The surface we are looking at is a stretch of beta sheet and a neighbouring helix on a YokE-like PH domain-containing protein from Coriobacteriaceae. Our binder is a 117-residue nanobody.

Here is the target: MEEKPIFIAPTAQPGEVRLYGNRIEIDRRGLIGTYTRTVYLWNVAFLGYSGGKGLDIVAPNHTSTGLELKRKDDARALVDRLNELIGR

And here is the starting binder: EVQLVESGGGLVQPGGSLRLSCAASGGTLRGYWVGWFRQAPGKEREFVAAIRPSSGSTAYADSVKGRFTISADNSKNTAYLQMNSLKPEDTAVYYCAKPRGRLFDDWGQGTLVTVSS

This is the structural model for those sequences.
């Protein structure tokens, strides 16, 4: 299976978010360096979004993931794509 | 149509505690996630905690885990956020909400929590 991101955009911190059919990958800065956090879409309970550059991706068996994109339009587009994929 | 009203905000010293309430009317909270979000001055609204009253399943933001506890009383159609060990960075307007589908984007008036020496 060819793995192409459905959506990709720069995050407010250096890095990017990459959305695939089954997961979202988010570049993060940890204590000793950078890493990628993966949230599988089947594990997402809900999203939080208030119209800005930020959104929350909440999974009940993991802590919430706060995500801020570099551009407001990208955040809106990502929320729309995520809601379509997780809305069943 | 379910309506949500927040209450319980106030001024508290660091290390103190507050309990916020989210009372529902016009329908039951059962079958929905009920979430608390907060917005500090100059910042975007961020997730704090959520509960699914039917199952008792919960989720918490990393910044509040271990300090905040969300609960629900189905007989009172109310969700609660117990906030302990409060810090100045917890200062914000706190909003409760239920999702439309899987998206929280419909906010009430909020209740102000100020944590200051």
């Amino acid at each position: 299976m060819e793995e192409k991101p459905i959506f990709i955009a720069p995050t407010a911190q250096p890095g990017e978010v990459r959305l695939y059919g089954n997961r979202i990958e988010i570049d993060r800065r940890g204590l000793i360096g950078t890493y990628t956090r993966t949230v599988y879409l089947w594990n997402v309970a809900f999203l939080g979004y208030s119209g800005g550059k930020g959104l929350d991706i909440v999974a009940p068996n993991h802590t919430s993931t706060g995500l801020e994109l570099k551009r407001k339009d990208d955040a809106r587009a990502l929320v729309d794509r995520l809601n379509e994929l997780i809305g069943r | 149509e379910v309506q949500l009203v927040e209450s319980g905000g106030g001024l508290v010293q660091p290390g103190g505690s507050l309990r916020l309430s989210c009372a529902a009317s016009g329908g039951t909270l059962r079958g929905y996630w009920v979430g608390w979000f907060r917005q500090a001055p100059g910042k975007e609204r961020e997730f704090v905690a959520a509960i699914r009253p039917s199952s008792g399943s919960t989720a918490y933001a990393d910044s509040v885990k271990g300090r905040f506890t969300i609960s629900a009383d189905n007989s009172k159609n109310t969700a609660y956020l117990q906030m302990n060990s409060l810090k100045p960075e917890d200062t914000a307007v706190y909003y409760c909400a239920k999702p439309r589908g899987r998206l929280f984007d419909d906010w009430g008036q909020g209740t102000l929590v100020t944590v200051s020496s």

All the structures and outcomes are computed predictions, not measurements. Numbering runs sequentially along each chain, without an antibody scheme, and mutations are always in the binder. The starting design, our first running best, has no reliable placement on the target.

## Candidate 1: W33S/F104L

With W33S/F104L, the binder is predicted to bind less avidly. CDR1 and CDR3 each give up an aromatic ring, but neither design has a settled position, so contacts cannot tell us why.

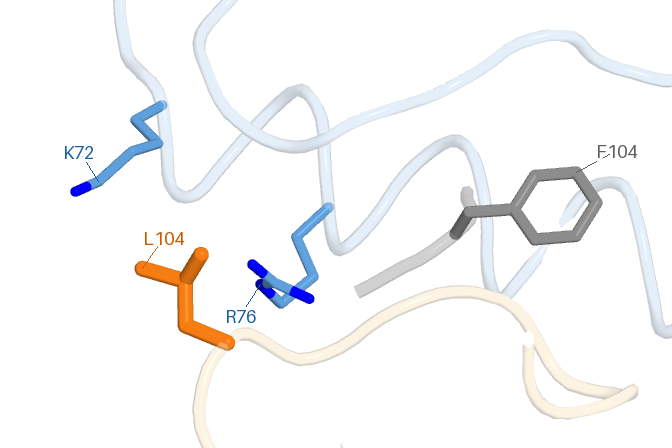
F104L near target K72 and R76, with the old binder laid onto the new pose; the old side chain is gray, the new orange and the target's residues blue. Each close-up shows one of several predicted models, with close polar atoms joined by dashes; the text goes by what most predictions agree on, which may be fewer bonds.

## Candidate 2: A59Q/R100K/R102I

All told, the A59Q/R100K/R102I variant is expected to bind more weakly. CDR2 gains an amide, while CDR3 keeps one positive charge and trades another for a hydrophobic branch. Placement stays uncertain, leaving the decline unexplained.

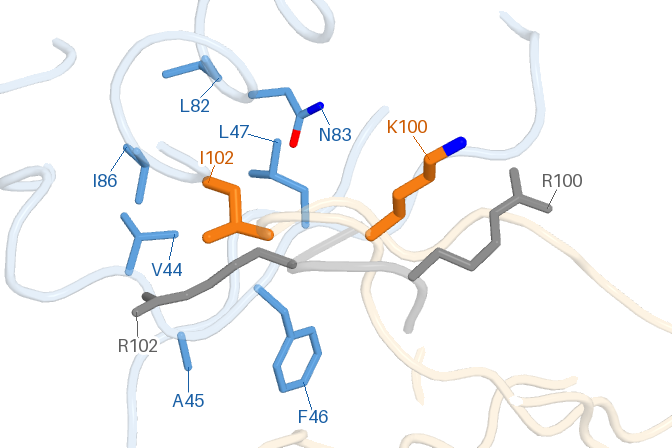
R102I and R100K, with target F46, L47 and I86.

## Candidate 3: A59V/F104T

Next, A59V/F104T comes out worse in the prediction. It enlarges a CDR2 side chain and replaces a CDR3 ring with a small polar group. Again we have no dependable interface to read.

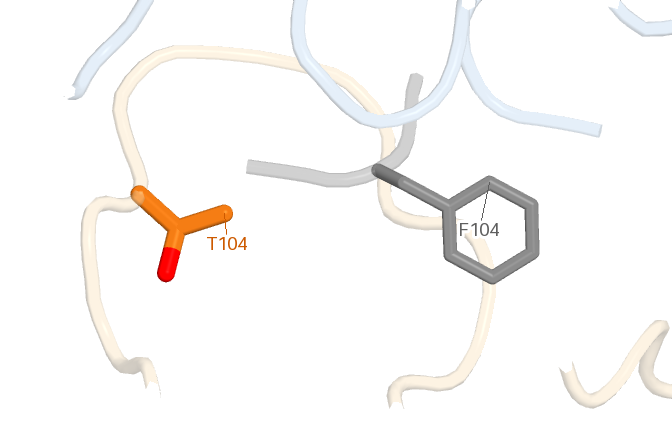
F104T, with the old binder laid onto the new pose and no target residue close enough to draw.

## Candidate 4: L103E/F104L

L103E/F104L, compared with the running best, produces looser predicted binding. Making CDR3 less hydrophobic might be the cost, though no trustworthy contacts confirm it. We keep the starting design.

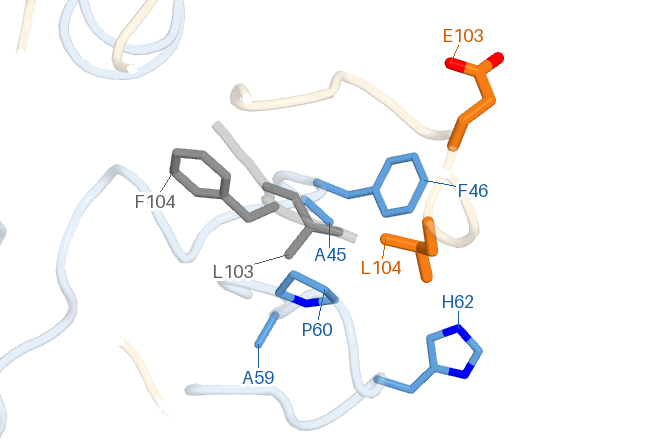
L103E and F104L near target F46, P60 and H62, with the old binder laid onto the new pose.

## Candidate 5: A59Q/P99S/R102I

Now take A59Q/P99S/R102I: it greatly strengthens predicted binding, and we carry all three mutations forward.

A defined interface appears. In CDR2, Q59 rests against target F46. In CDR3, I102 nestles among target F46, L47, I86 and R88, a largely hydrophobic setting that plausibly suits isoleucine. Its backbone hydrogen-bonds to that of target L47, while binder F104 makes similar bonds to target L47 and Y49, much as neighbouring strands pair in a sheet.

Notice that candidate 2 also has A59Q/R102I, so that pair does not guarantee a gain. Binder S99 makes no lasting contact, but removing proline may free the loop to line up with the target. That is an inference, since P99S is never tested alone.

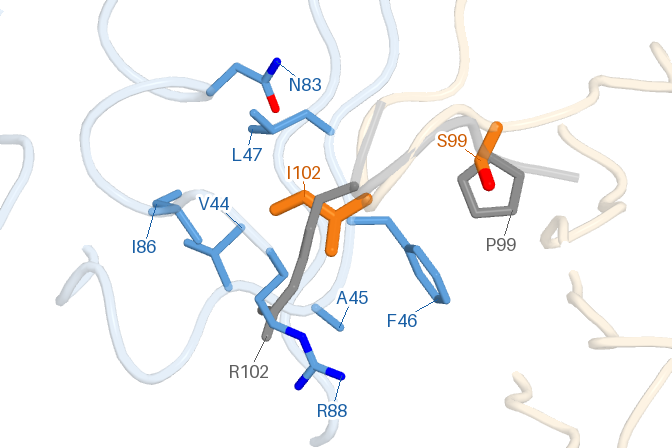
R102I and P99S, with target F46, L47, I86 and R88.

## Candidate 6: L103Q/D105G

With L103Q/D105G, we expect the binder to bind far less avidly. In the running best, L103 lies between the target's strand, at L47 and G48, and its helix, at V79 and N83. Binder D105 only grazes target Y49. The variant loses its clear placement, perhaps because glutamine is costly to bury and glycine loosens the loop.

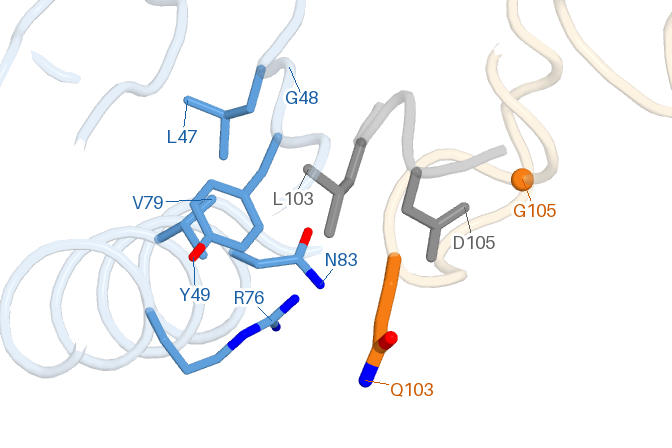
L103Q and D105G laid onto the earlier pose, with target L47, Y49, V79 and N83.

## Candidate 7: W33F/G101D/L103K

Overall, the W33F/G101D/L103K variant binds much more weakly in the model, with no settled position. It shrinks the ring touching target F46, adds an acid where glycine brushes target R88, and puts a charge in leucine's niche. Any of these could contribute.

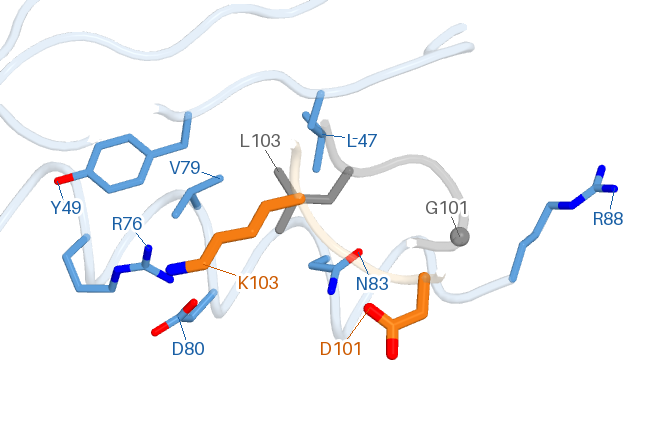
L103K and G101D laid onto the earlier pose, with target L47, V79 and R88.

## Candidate 8: G101R/I102V/F104D

For G101R/I102V/F104D, the prediction is far worse, and placement becomes uncertain. Arginine may repel target R88, valine offers less packing surface than isoleucine, and aspartate removes the ring that meets target F46.

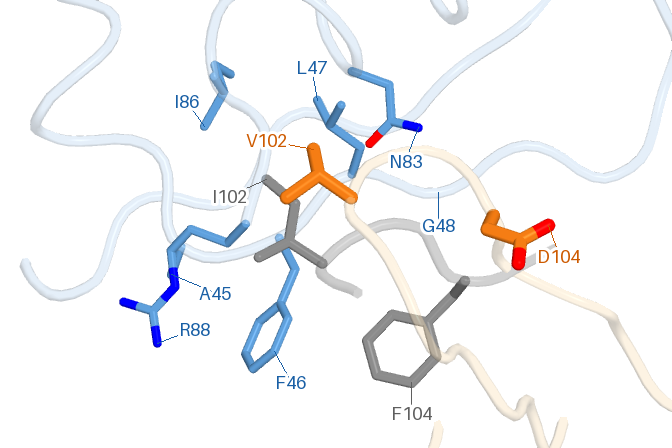
I102V and F104D laid onto the earlier pose, with target F46, L47 and I86.

## Candidate 9: I102L/F104Y/D105S

I102L/F104Y/D105S, set against the running best, gives much looser modelled binding and no reliable arrangement. These changes look mild: a shifted branch, an added hydroxyl, a smaller polar group. But binder positions 102 and 104 both pair with the target's backbone, which may leave their side chains little room to adjust.

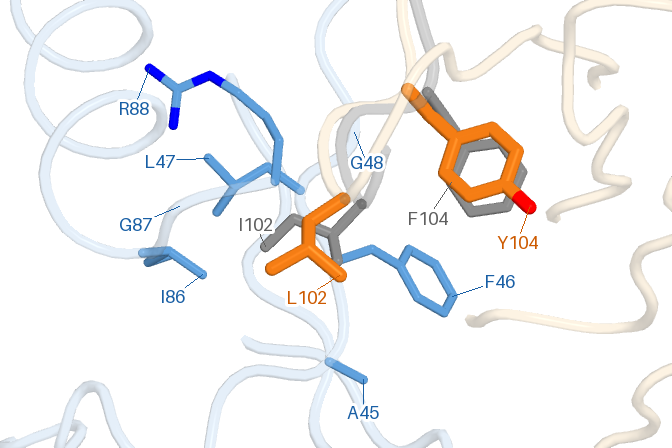
I102L and F104Y, with target F46, L47 and I86.

## Candidate 10: F104G/D105W

Consider F104G/D105W: it sharply weakens predicted binding, leaving the binder's position unresolved. Glycine can still form backbone hydrogen bonds, but it is flexible and has no ring to offer target F46. Tryptophan may also crowd the light contact with target Y49.

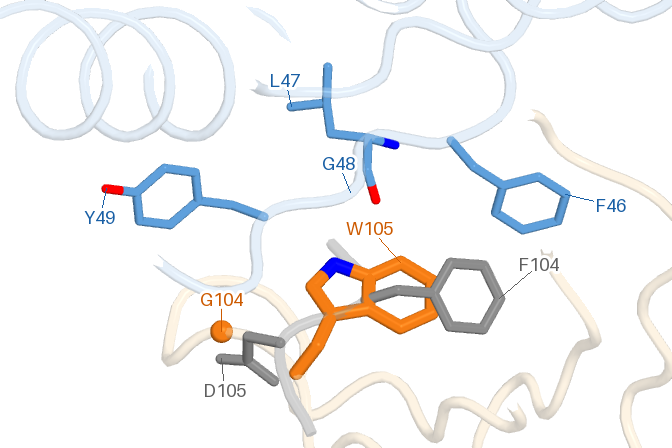
F104G and D105W laid onto the earlier pose, with target F46 and Y49.

## Candidate 11: I102V/L103Q

With I102V/L103Q, the binder is predicted to hold on far less well. Both original side chains lie against target L47 and reach the helix. Shortening one and making the other polar probably erodes that packing, and no clear interface remains.

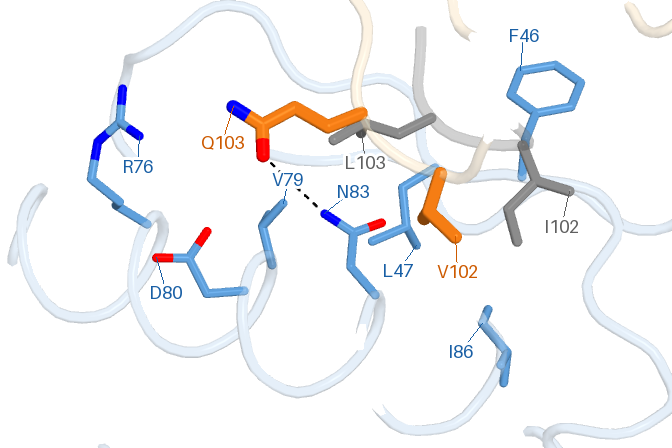
I102V and L103Q, with target L47, V79, N83 and I86.

## Candidate 12: I102A/L103F/F104L

Taken together, I102A/L103F/F104L makes for much weaker computed binding and an uncertain placement. All three residues, previously lying along target F46 to Y49, stay nonpolar. So shape and size appear to matter as well as hydrophobicity.

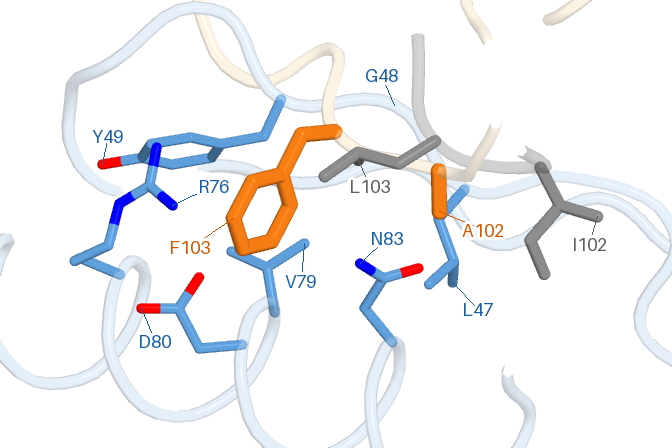
I102A and L103F laid onto the earlier pose, with target L47, V79 and N83.

## Candidate 13: Y32S/I102P/F104I

Y32S/I102P/F104I is predicted to fare far worse than the running best, with no dependable fit. Binder Y32 has no persistent contact to lose. Proline, however, lacks a backbone amide hydrogen and could disturb pairing with target L47, while F104I removes the aromatic contact with target F46.

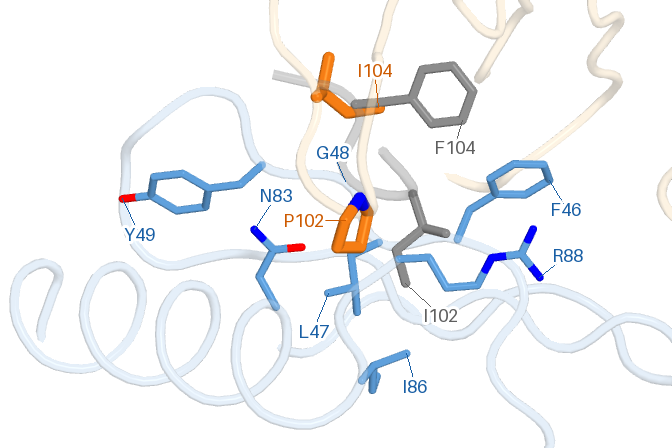
I102P and F104I laid onto the earlier pose, with target F46, L47 and Y49.

## Candidate 14: W33V/L103T

W33V/L103T, compared with the running best, yields far looser predicted binding. Valine may fall short of target F46, and the shorter, more polar threonine may underfill the space between strand and helix. The model finds no convincing position.

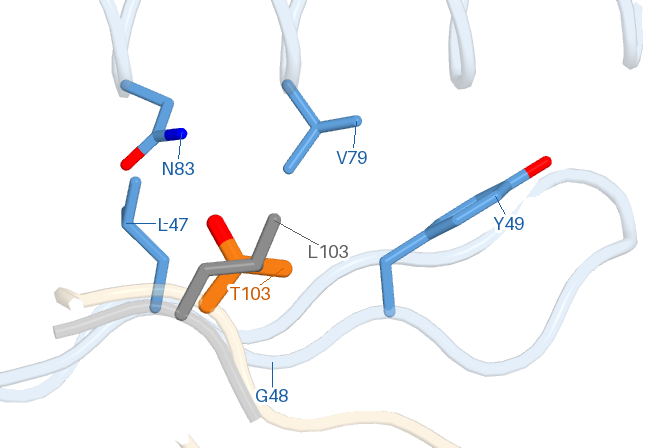
L103T laid onto the earlier pose, with target L47, V79 and N83.

## Candidate 15: R100K/D105T

Now take R100K/D105T: it strengthens predicted binding, and both mutations join the running best. Neither arginine nor lysine at binder position 100 holds a steady contact, and threonine skims target Y49 just as aspartate does. Elsewhere, binder E44 actually loses a hydrogen bond to the backbone of target G66.

These contacts do not explain the gain. Threonine's preference for extended backbones might help, but we cannot separate the two mutations.

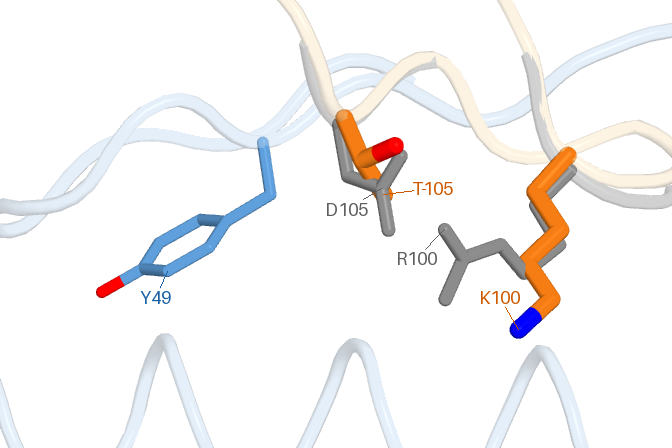
D105T and R100K, with target Y49.

## Candidate 16: W33I/L103Y

With W33I/L103Y, the binder is expected to bind far less avidly, and its placement becomes unclear. It loses the tryptophan against target F46, and tyrosine may be too bulky where leucine now meets target L47, G48 and N83.

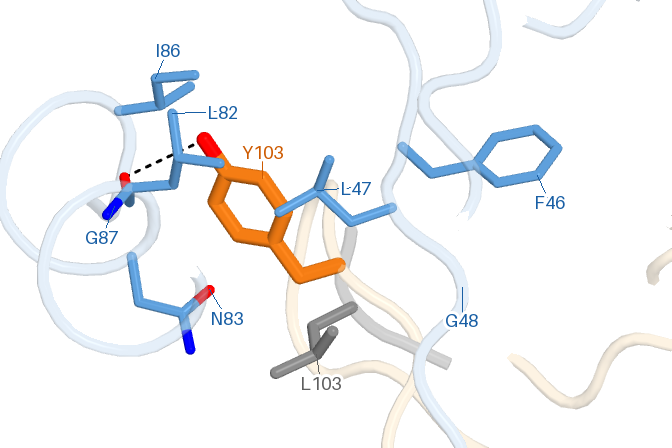
L103Y, with target L47, G48 and N83.

## Candidate 17: I102V/L103F/T105S

All told, the I102V/L103F/T105S variant is modelled to bind far more weakly, without a defined interface. It trims the isoleucine touching target A45, F46, L47, I86 and R88, enlarges the adjacent leucine, and removes a methyl near target Y49. A poorer fit between strand and helix is a plausible cause.

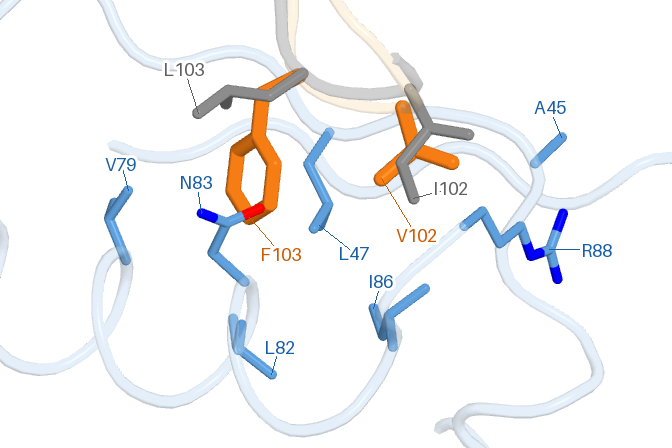
I102V and L103F, with target A45, L47, N83 and I86.

## What this surface asks of a binder

Our best design is candidate 15, carrying A59Q/P99S/R100K/R102I/D105T, and it is predicted to bind far better than the start.

Here is its sequence: EVQLVESGGGLVQPGGSLRLSCAASGGTLRGYWVGWFRQAPGKEREFVAAIRPSSGSTQYADSVKGRFTISADNSKNTAYLQMNSLKPEDTAVYYCAKSKGILFTDWGQGTLVTVSS

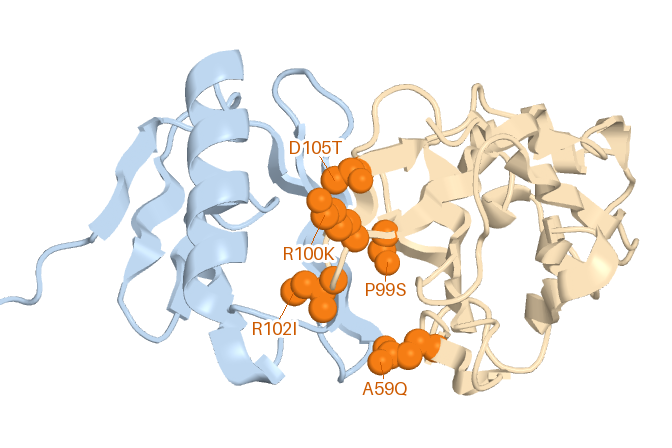
The final complex, with the target pale blue, the binder pale orange and side chains that differ from the start as orange spheres.

The predictions favor a CDR3 that pairs its backbone with target L47 and Y49 and presents closely fitted hydrophobic side chains: isoleucine at 102, leucine at 103 and phenylalanine at 104. They also favor covering target F46, here with binder W33, F47, A50, Q59, I102 and F104.

The framework extends this modelled interface with charged and aromatic groups. Binder E44 forms a salt bridge with target R28, while binder R45 forms one with target D56 and hydrogen-bonds to target S50. Binder F37 leans on target D56, and binder W107 lies along target G48 to S50, hydrogen-bonding to the backbone of Y49.

On this evidence, keep the binder's S99, K100 and T105, although they contact little or nothing. Avoid shrinking W33, and avoid polar, charged or reshaped side chains at 102 to 104. Because the mutations come in groups, individual blame is uncertain, but once this interface forms, every candidate that disturbs those positions is predicted to bind far more weakly.